The target is the activator of Hsp90 ATPase homologue 1/2-like C-terminal domain-containing protein from Bacillales.

Target sequence: MTSFLFYKKEMISLNTQSNKNAVVVYNFNISSDKVFEAWIDPDKVMKWMFPKGDIQRVEIDRSVGGSFSFVDLREGKEIDHRGEYLEIERPKRLVFTWGIPKETPDAARVNIDIVSIKAGCELTLTHELLPDWSDFAPQTEQAWRNMLEAMDKVLS

Starting minibinder sequence: GEMTAIEMDRELRRLAAVAGPDDADEVREFYREMKRRFPGLFGNDDSDESDDAFLARLAESARRDAQ

In silico complex, binder last:
């Protein structure tokens, strides 16, 4: 598995050297278990993902190495967001890749960290942007914040 | 033929870095074409930032990086 180790090393190195992170912190008055499951339950994802779009289909293989496809319709065009789950540690950590392969072979790494707090939980989302995408960090943060606000409404 | 999404992003940064006052429409039109071709990557459907605000911020960043 020399190629696999090489890819992981280079991906980690690129992430730490020149990447810009889009970071969102969101407090839920909802248990960490429920917030975590909303990311990998297709019935929940159908309700909260892409609140400004028109989500059409959700497919999830909820295992490490499993993939997902989230299709929304925007201005008459279907956008197929795809990724692979890299880490699944219920209820505290989810890591996946995130891309639009019809538009670019590039993919980002998204980290979800959830910590139980007195009234519910605190979710930290870190979307690791490759250097060429770094100017999009503010839009990326706003997009995820809008999605997390939609999740909060669905789960509340 | 066709430019990739990353090639268009790089070209947008290049145009923004060298744009003078009279080039604003050219930069805006290029960004509009990027969004038409790559609506998932560059679509402004989940953000409150206007195109002009983004392009102004991009120009500042691109000029700084060109130094």
């Amino acid at each position: 598995m020399t190629s696999f180790l090489f890819y992981k090393k280079e991906m980690i190195s690129l992430n730490t050297q020149s990447n810009k992170n889009a970071v969102v912190v969101y407090n839920f008055n909802i248990s960490s278990d429920k917030v975590f499951e909303a990311w990998i339950d297709p019935d929940k994802v159908m309700k909260w993902m892409f609140p400004k779009g028109d989500i059409q289909r959700v497919e999830i293989d909820r295992s490490v190495g499993g993939s997902f496809s989230f299709v929304d319709l925007r201005e008459g065009k279907e956008i197929d967001h795809r990724g692979e789950y890299l880490e699944i540690e219920r209820p505290k950590r989810l890591v996946f890749t995130w891309g639009i392969p019809k538009e670019t072979p590039d993919a980002a790494r998204v980290n979800i960290d959830i910590v139980s707090i007195k009234a519910g939980c605190e979710l930290t989302l870190t979307h690791e942007l490759l250097p060429d995408w770094s100017d999009f960090a503010p839009q990326t943060e706003q997009a995820w914040r809008n999605m997390l606000e939609a999740m909060d409404k669905v789960l509340s | 033929g066709e430019m990739t999404a990353i090639e268009m992003d790089r070209e947008l940064r290049r145009l923004a870095a060298v744009a003078g006052p009279d080039d604003a429409d050219e930069v805006r039109e290029f960004y509009r074409e990027m969004k038409r071709r790559f609506p998932g990557l560059f679509g402004n459907d989940d953000s409150d930032e206007s195109d002009d605000a983004f392009l102004a911020r991009l120009a500042e960043s691109a000029r700084r990086d060109a130094q």

All structures and effects on binding described here come from computation, not experiment.

## Design 1: positions 6 and 41

Two binder substitutions, isoleucine 6 to aspartate and leucine 41 to glutamine, make the modelled interface deteriorate sharply. In the parent, Ile6 on helix 1 rests against target Asp132 and Trp133, while loop residue Leu41 lies against target Ile100, Glu103 and Thr104. Both replacements are polar, but no reliable pose emerges to show their separate effects.

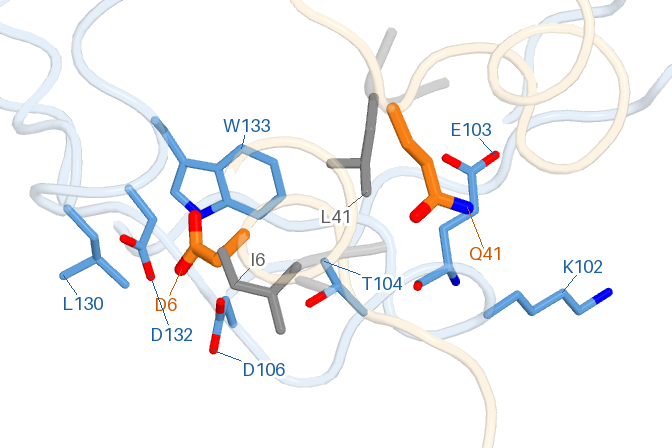
Isoleucine 6 to aspartate and leucine 41 to glutamine, overlaid on the parent's pose near target Glu103, Asp132 and Trp133, with old side chains gray, new ones orange and target residues blue. The close-ups each come from a single predicted structure, whose polar contacts are dashed; the text goes by what most predictions agree on, which may be fewer bonds.

## Design 2: positions 45 and 54

With aspartate 45 to glutamate and phenylalanine 54 to tyrosine, computed binding goes down steeply. The parent's loop residue Asp45 forms a salt bridge with target Arg74, and Phe54 on helix 3 meets target Asp135, Phe136 and Gln139. Either the longer acid or the added hydroxyl could fit badly; the placement is too uncertain to tell.

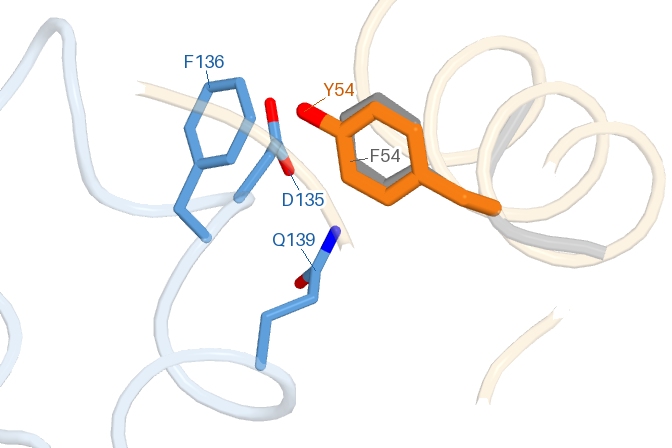
Phenylalanine 54 to tyrosine, overlaid on the parent's pose beside target Asp135, Phe136 and Gln139.

## Design 3: position 41

Leucine 41 to glutamine alone gives a much poorer predicted binder. No dependable pose remains, probably because an amide cannot replace leucine's nonpolar contact with target Ile100. This substitution would be enough to account for design 1.

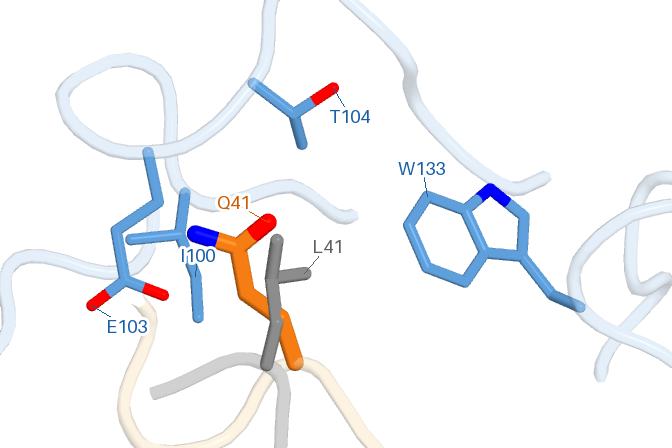
Leucine 41 to glutamine, overlaid on the parent's pose near target Ile100, Glu103, Thr104 and Trp133.

## Design 4: position 13

Changing arginine 13 to asparagine sends computed binding far down. Arg13 reaches from helix 1 to form a salt bridge with target Asp135. Asparagine is short and neutral, so loss of that pairing is the likely cause, though the new pose is unresolved.

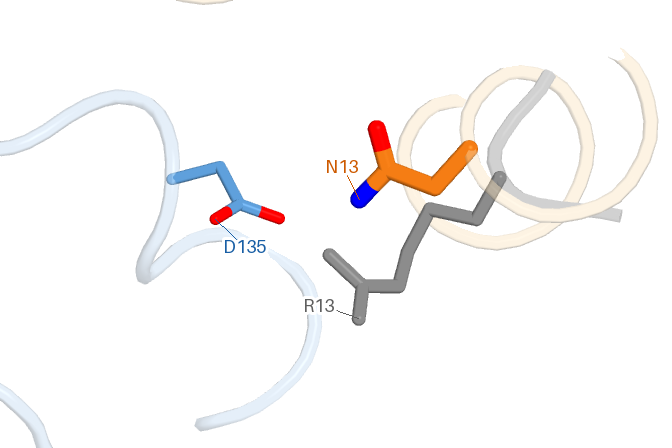
Arginine 13 to asparagine, overlaid on the parent's pose beside target Asp135.

## Design 5: position 6

The modelled interface deteriorates greatly with isoleucine 6 to threonine. Threonine keeps the branched shape but offers less hydrocarbon to target Trp133, which may be why the binder can no longer be placed reliably.

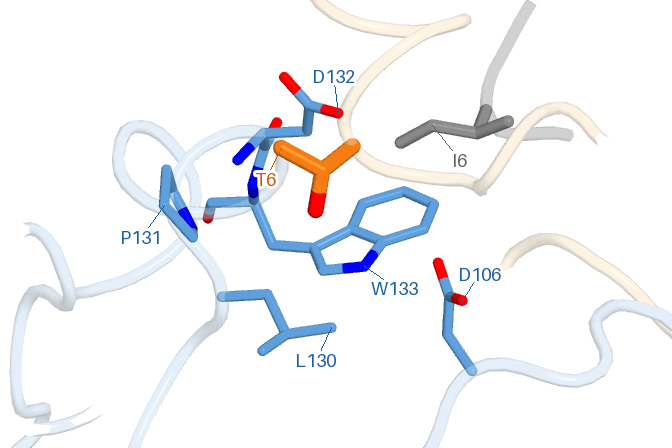
Isoleucine 6 to threonine, overlaid on the parent's pose near target Asp132 and Trp133.

## Design 6: positions 41 and 48

Leucine 41 to glutamine together with aspartate 48 to glutamate is a far poorer predicted binder. The parent's loop residue Asp48 pairs with target Lys52. Glutamate keeps the charge, but the pose is uncertain, and since Gln41 is so damaging alone, little can be learned about position 48.

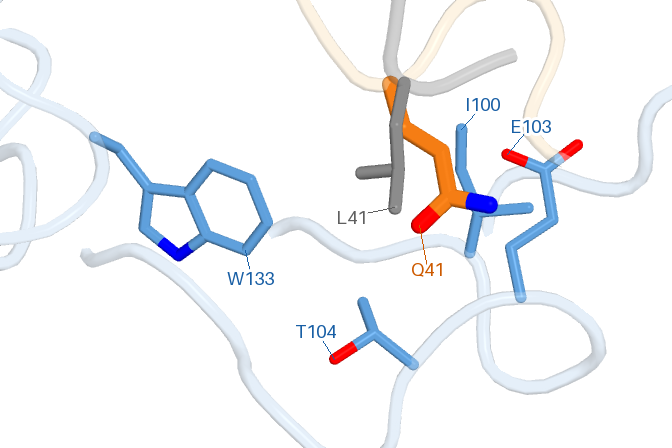
Leucine 41 to glutamine, overlaid on the parent's pose among target Ile100, Glu103, Thr104 and Trp133.

## Design 7: position 40

On changing glycine 40 to tyrosine, computed binding drops heavily. The backbone of Gly40 hydrogen-bonds to target Glu103 in the parent. The loop may need glycine's flexibility or lack room for a ring, but there is no trustworthy pose to confirm either.

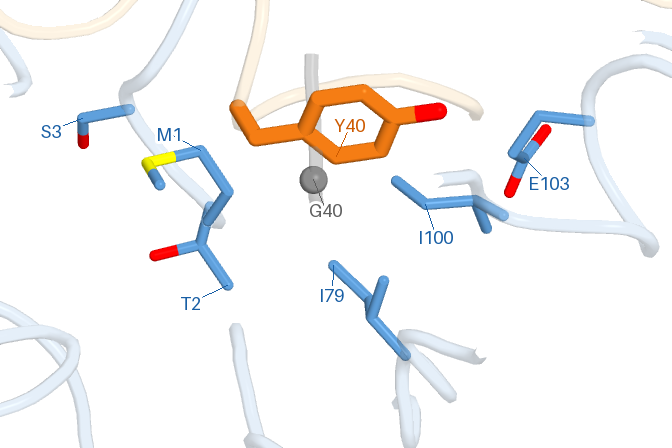
Glycine 40 to tyrosine, with target Ile79, Ile100 and Glu103.

## Design 8: positions 42 and 49

Phenylalanine 42 to leucine plus glutamate 49 to lysine makes the modelled interface deteriorate severely. Both are loop positions: Phe42 sits against target Trp133 and Phe136, whereas Glu49 only grazes target Gln139. The lost ring is the more plausible cause, although the charge reversal is not tested separately and the pose is unclear.

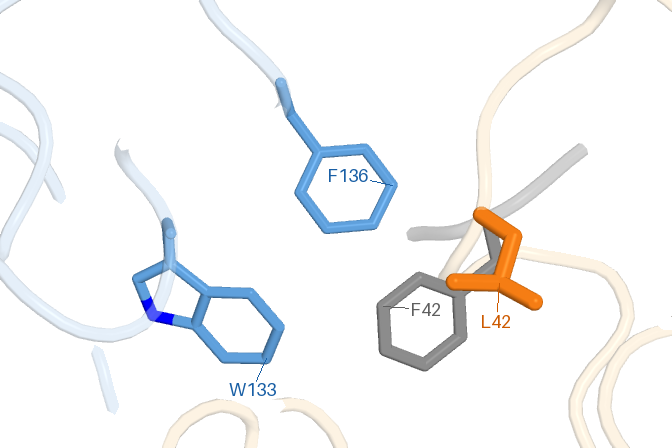
Phenylalanine 42 to leucine, overlaid on the parent's pose beside target Trp133 and Phe136.

## Design 9: positions 13 and 41

Combining arginine 13 to aspartate with leucine 41 to valine yields a much poorer predicted binder. Asp13 would put an acid opposite target Asp135, and valine might fall short of target Ile100. Either could explain the absence of a credible pose. The starting design remains the parent.

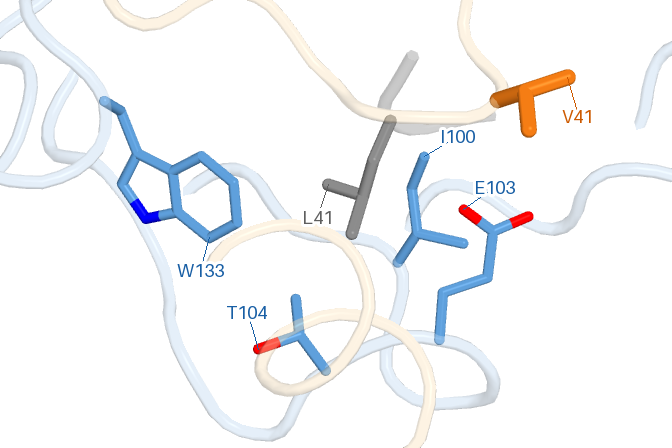
Leucine 41 to valine, overlaid on the parent's pose near target Ile100, Glu103, Thr104 and Trp133.

## Design 10: position 44

With asparagine 44 to alanine, the modelled interface improves. Asn44, in the loop, has no consistent target contact, and alanine only brushes target Gln139. Binder Ser47 gains contact with target Gln142, while binder Arg57 loses its hydrogen bond to Gln139. These shifts do not clearly explain the gain. This design becomes the parent.

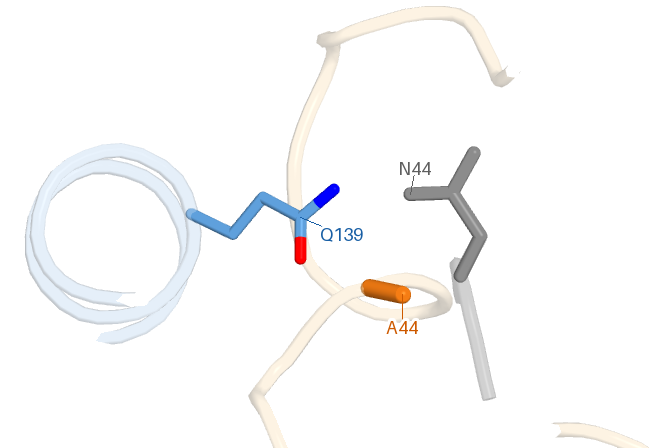
Asparagine 44 to alanine, with target Gln139.

## Design 11: position 9

Aspartate 9 to valine makes computed binding go up substantially. Asp9, on helix 1, holds a charge against target Trp133. Valine contacts both Trp133 and target Phe136, and binder Leu41 now reaches Trp133 too. A nonpolar side chain probably suits these rings because it can be buried without the cost of stripping water from a carboxylate. Val9 is carried forward.

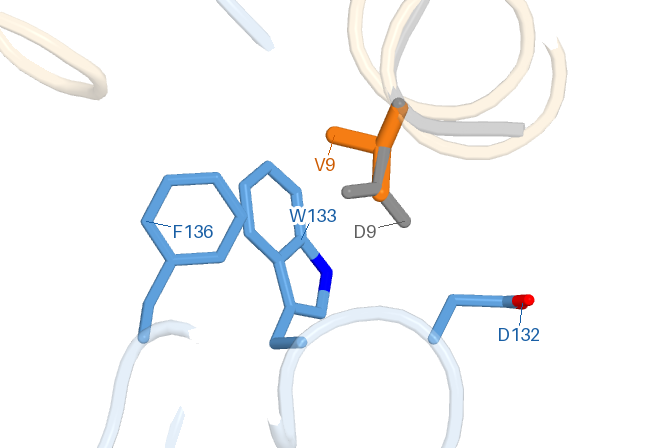
Aspartate 9 to valine, with target Asp132, Trp133 and Phe136.

## Design 12: position 46

Aspartate 46 to tyrosine leaves computed binding about level. The loop position gives up its salt bridge with target Arg74. In exchange, the ring lies against target Phe50, Pro51, Lys52 and Arg74, and hydrogen bonds form to target Asp72 and the Gly53 backbone. The broader contact seems only to offset the lost charge pair, and the parent keeps Asp46.

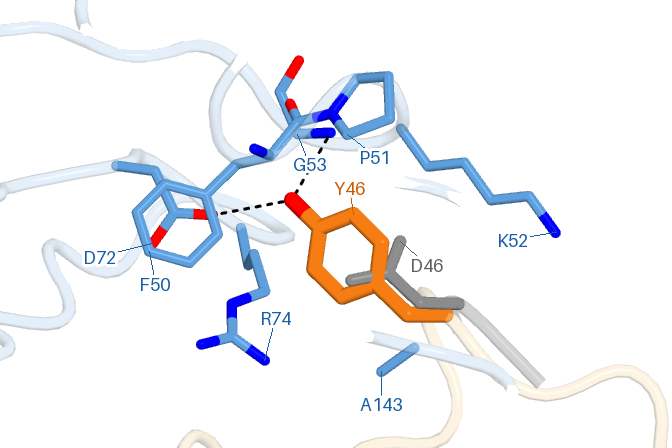
Aspartate 46 to tyrosine, with target Phe50, Pro51, Lys52, Asp72 and Arg74.

## Design 13: positions 34 and 42

Methionine 34 to phenylalanine with phenylalanine 42 to histidine produces a better predicted binder. Met34 on helix 2 makes no lasting target contact, but Phe34 reaches target Trp133 and Phe136. His42 keeps a ring against the same pair and adds backbone hydrogen bonding with target Thr140.

Elsewhere, binder Ala5 gains contact with Trp133, binder Ile6 trades target Asp132 for Pro105, and the backbone of binder Arg37 bonds to target Lys77. Binder Gly40 and Leu41 lose their backbone bonds to target Glu103. Fuller coverage of the aromatic pair may drive the gain, but neither substitution can be credited alone. Both pass into the new parent.

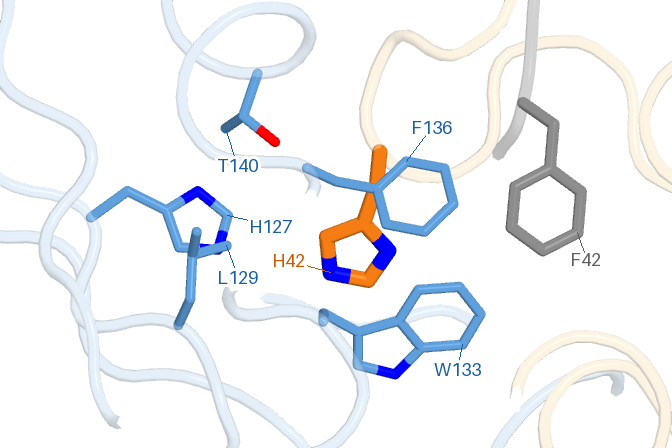
Phenylalanine 42 to histidine, with the old binder overlaid on the new pose near target Trp133, Phe136 and Thr140.

## Design 14: position 5

The modelled interface is essentially unchanged by alanine 5 to leucine. Leucine on helix 1 keeps the contact with target Trp133 and adds target Glu103. However, binder Leu41 shifts from Trp133 to target Ile100, and binder Ala44 loses contact with target Phe136. The extra bulk appears to redistribute packing without net benefit, so Ala5 stays.

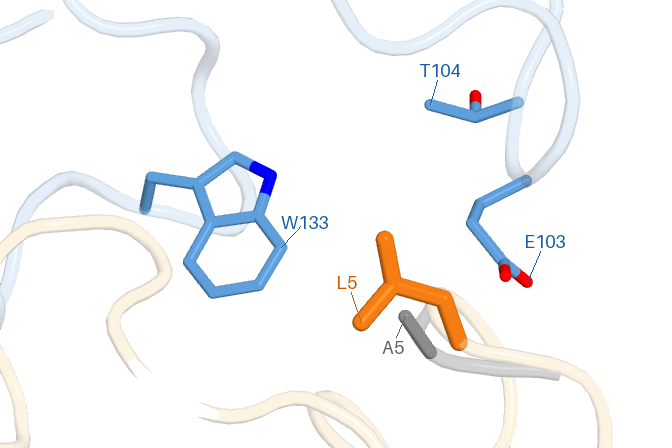
Alanine 5 to leucine, with target Glu103, Thr104 and Trp133.

## Design 15: position 5

Computed binding goes down with alanine 5 to arginine. Arginine still touches target Trp133 and forms a salt bridge with target Glu103. Its neighbours shift much as they do with leucine, so those shifts alone do not explain the decline. Partly burying the charge may cost more than the bridge returns. The parent is retained.

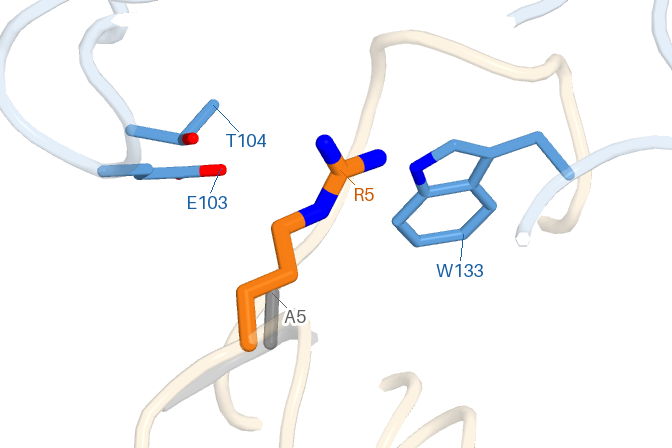
Alanine 5 to arginine, with target Glu103, Thr104 and Trp133.

## Design 16: position 65

Aspartate 65 to glutamine has no appreciable effect on computed binding. Neither residue at this helix 3 position engages the target consistently. Binder Asp45 comes near the like charge of target Glu75, with no evident net penalty. The substitution is not kept.

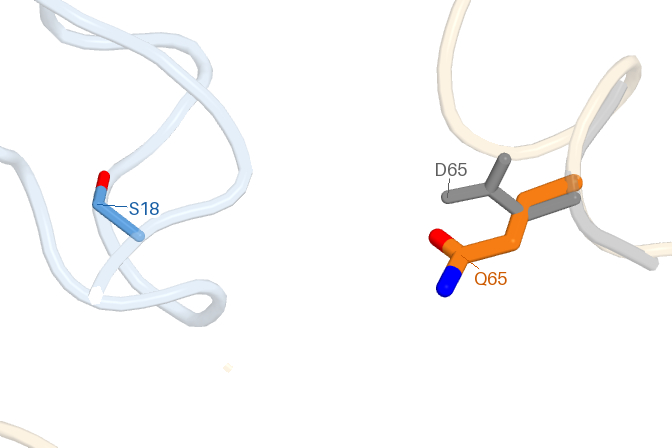
Aspartate 65 to glutamine, with target Ser18.

## Design 17: positions 37 and 49

With arginine 37 to aspartate and glutamate 49 to aspartate, the modelled interface deteriorates. Position 37 on helix 2 keeps its backbone bond to target Lys77, and the marginal contact at position 49 moves from target Gln139 to Pro138. Binder Arg57 loses its hydrogen bond to the backbone of target Asp135. That loss may contribute, but it cannot be assigned to either substitution, and neither is kept.

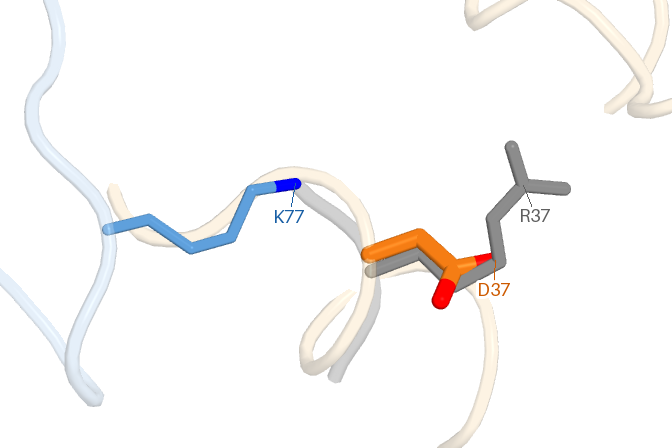
Arginine 37 to aspartate, with target Lys77.

## What the predictions favor

The best overall is design 13, a far better predicted binder than the start, with a confidently modelled interface. It carries aspartate 9 to valine, methionine 34 to phenylalanine, phenylalanine 42 to histidine and asparagine 44 to alanine.

Final sequence: GEMTAIEMVRELRRLAAVAGPDDADEVREFYREFKRRFPGLHGADDSDESDDAFLARLAESARRDAQ

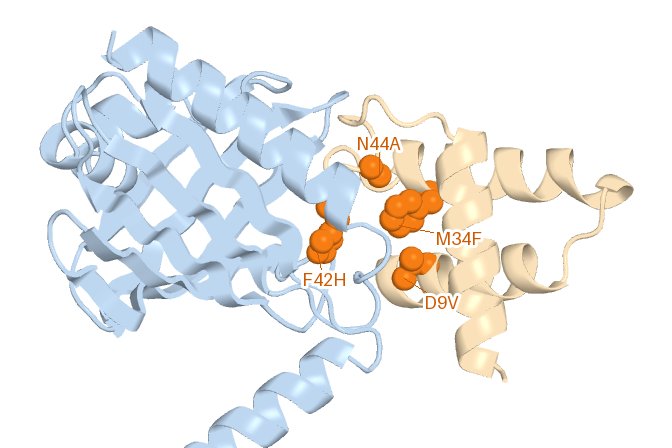
The final complex, with the target pale blue, the binder pale orange and side chains that differ from the start as orange spheres.

The predictions favor covering target Trp133 and Phe136 with nonpolar and aromatic side chains. Binder Val9 gives the largest gain from a single substitution, and it is joined by Leu41, small alanines at 5 and 44, and rings at 34, 42 and 54. Around this core, the models keep complementary charges: binder Arg10 and Arg13 opposite target Asp132 and Asp135, and binder Asp45 and Asp46 opposite target Arg74, although tyrosine serves about equally at 46.

The computed results argue against polar replacements for binder Ile6 or Leu41, losing Arg13, and tyrosine in place of Gly40, all tested on the starting design. They also disfavor a charge against target Trp133, whether aspartate at 9 or arginine at 5. Extra bulk at 5 or 46 adds contacts without raising predicted binding.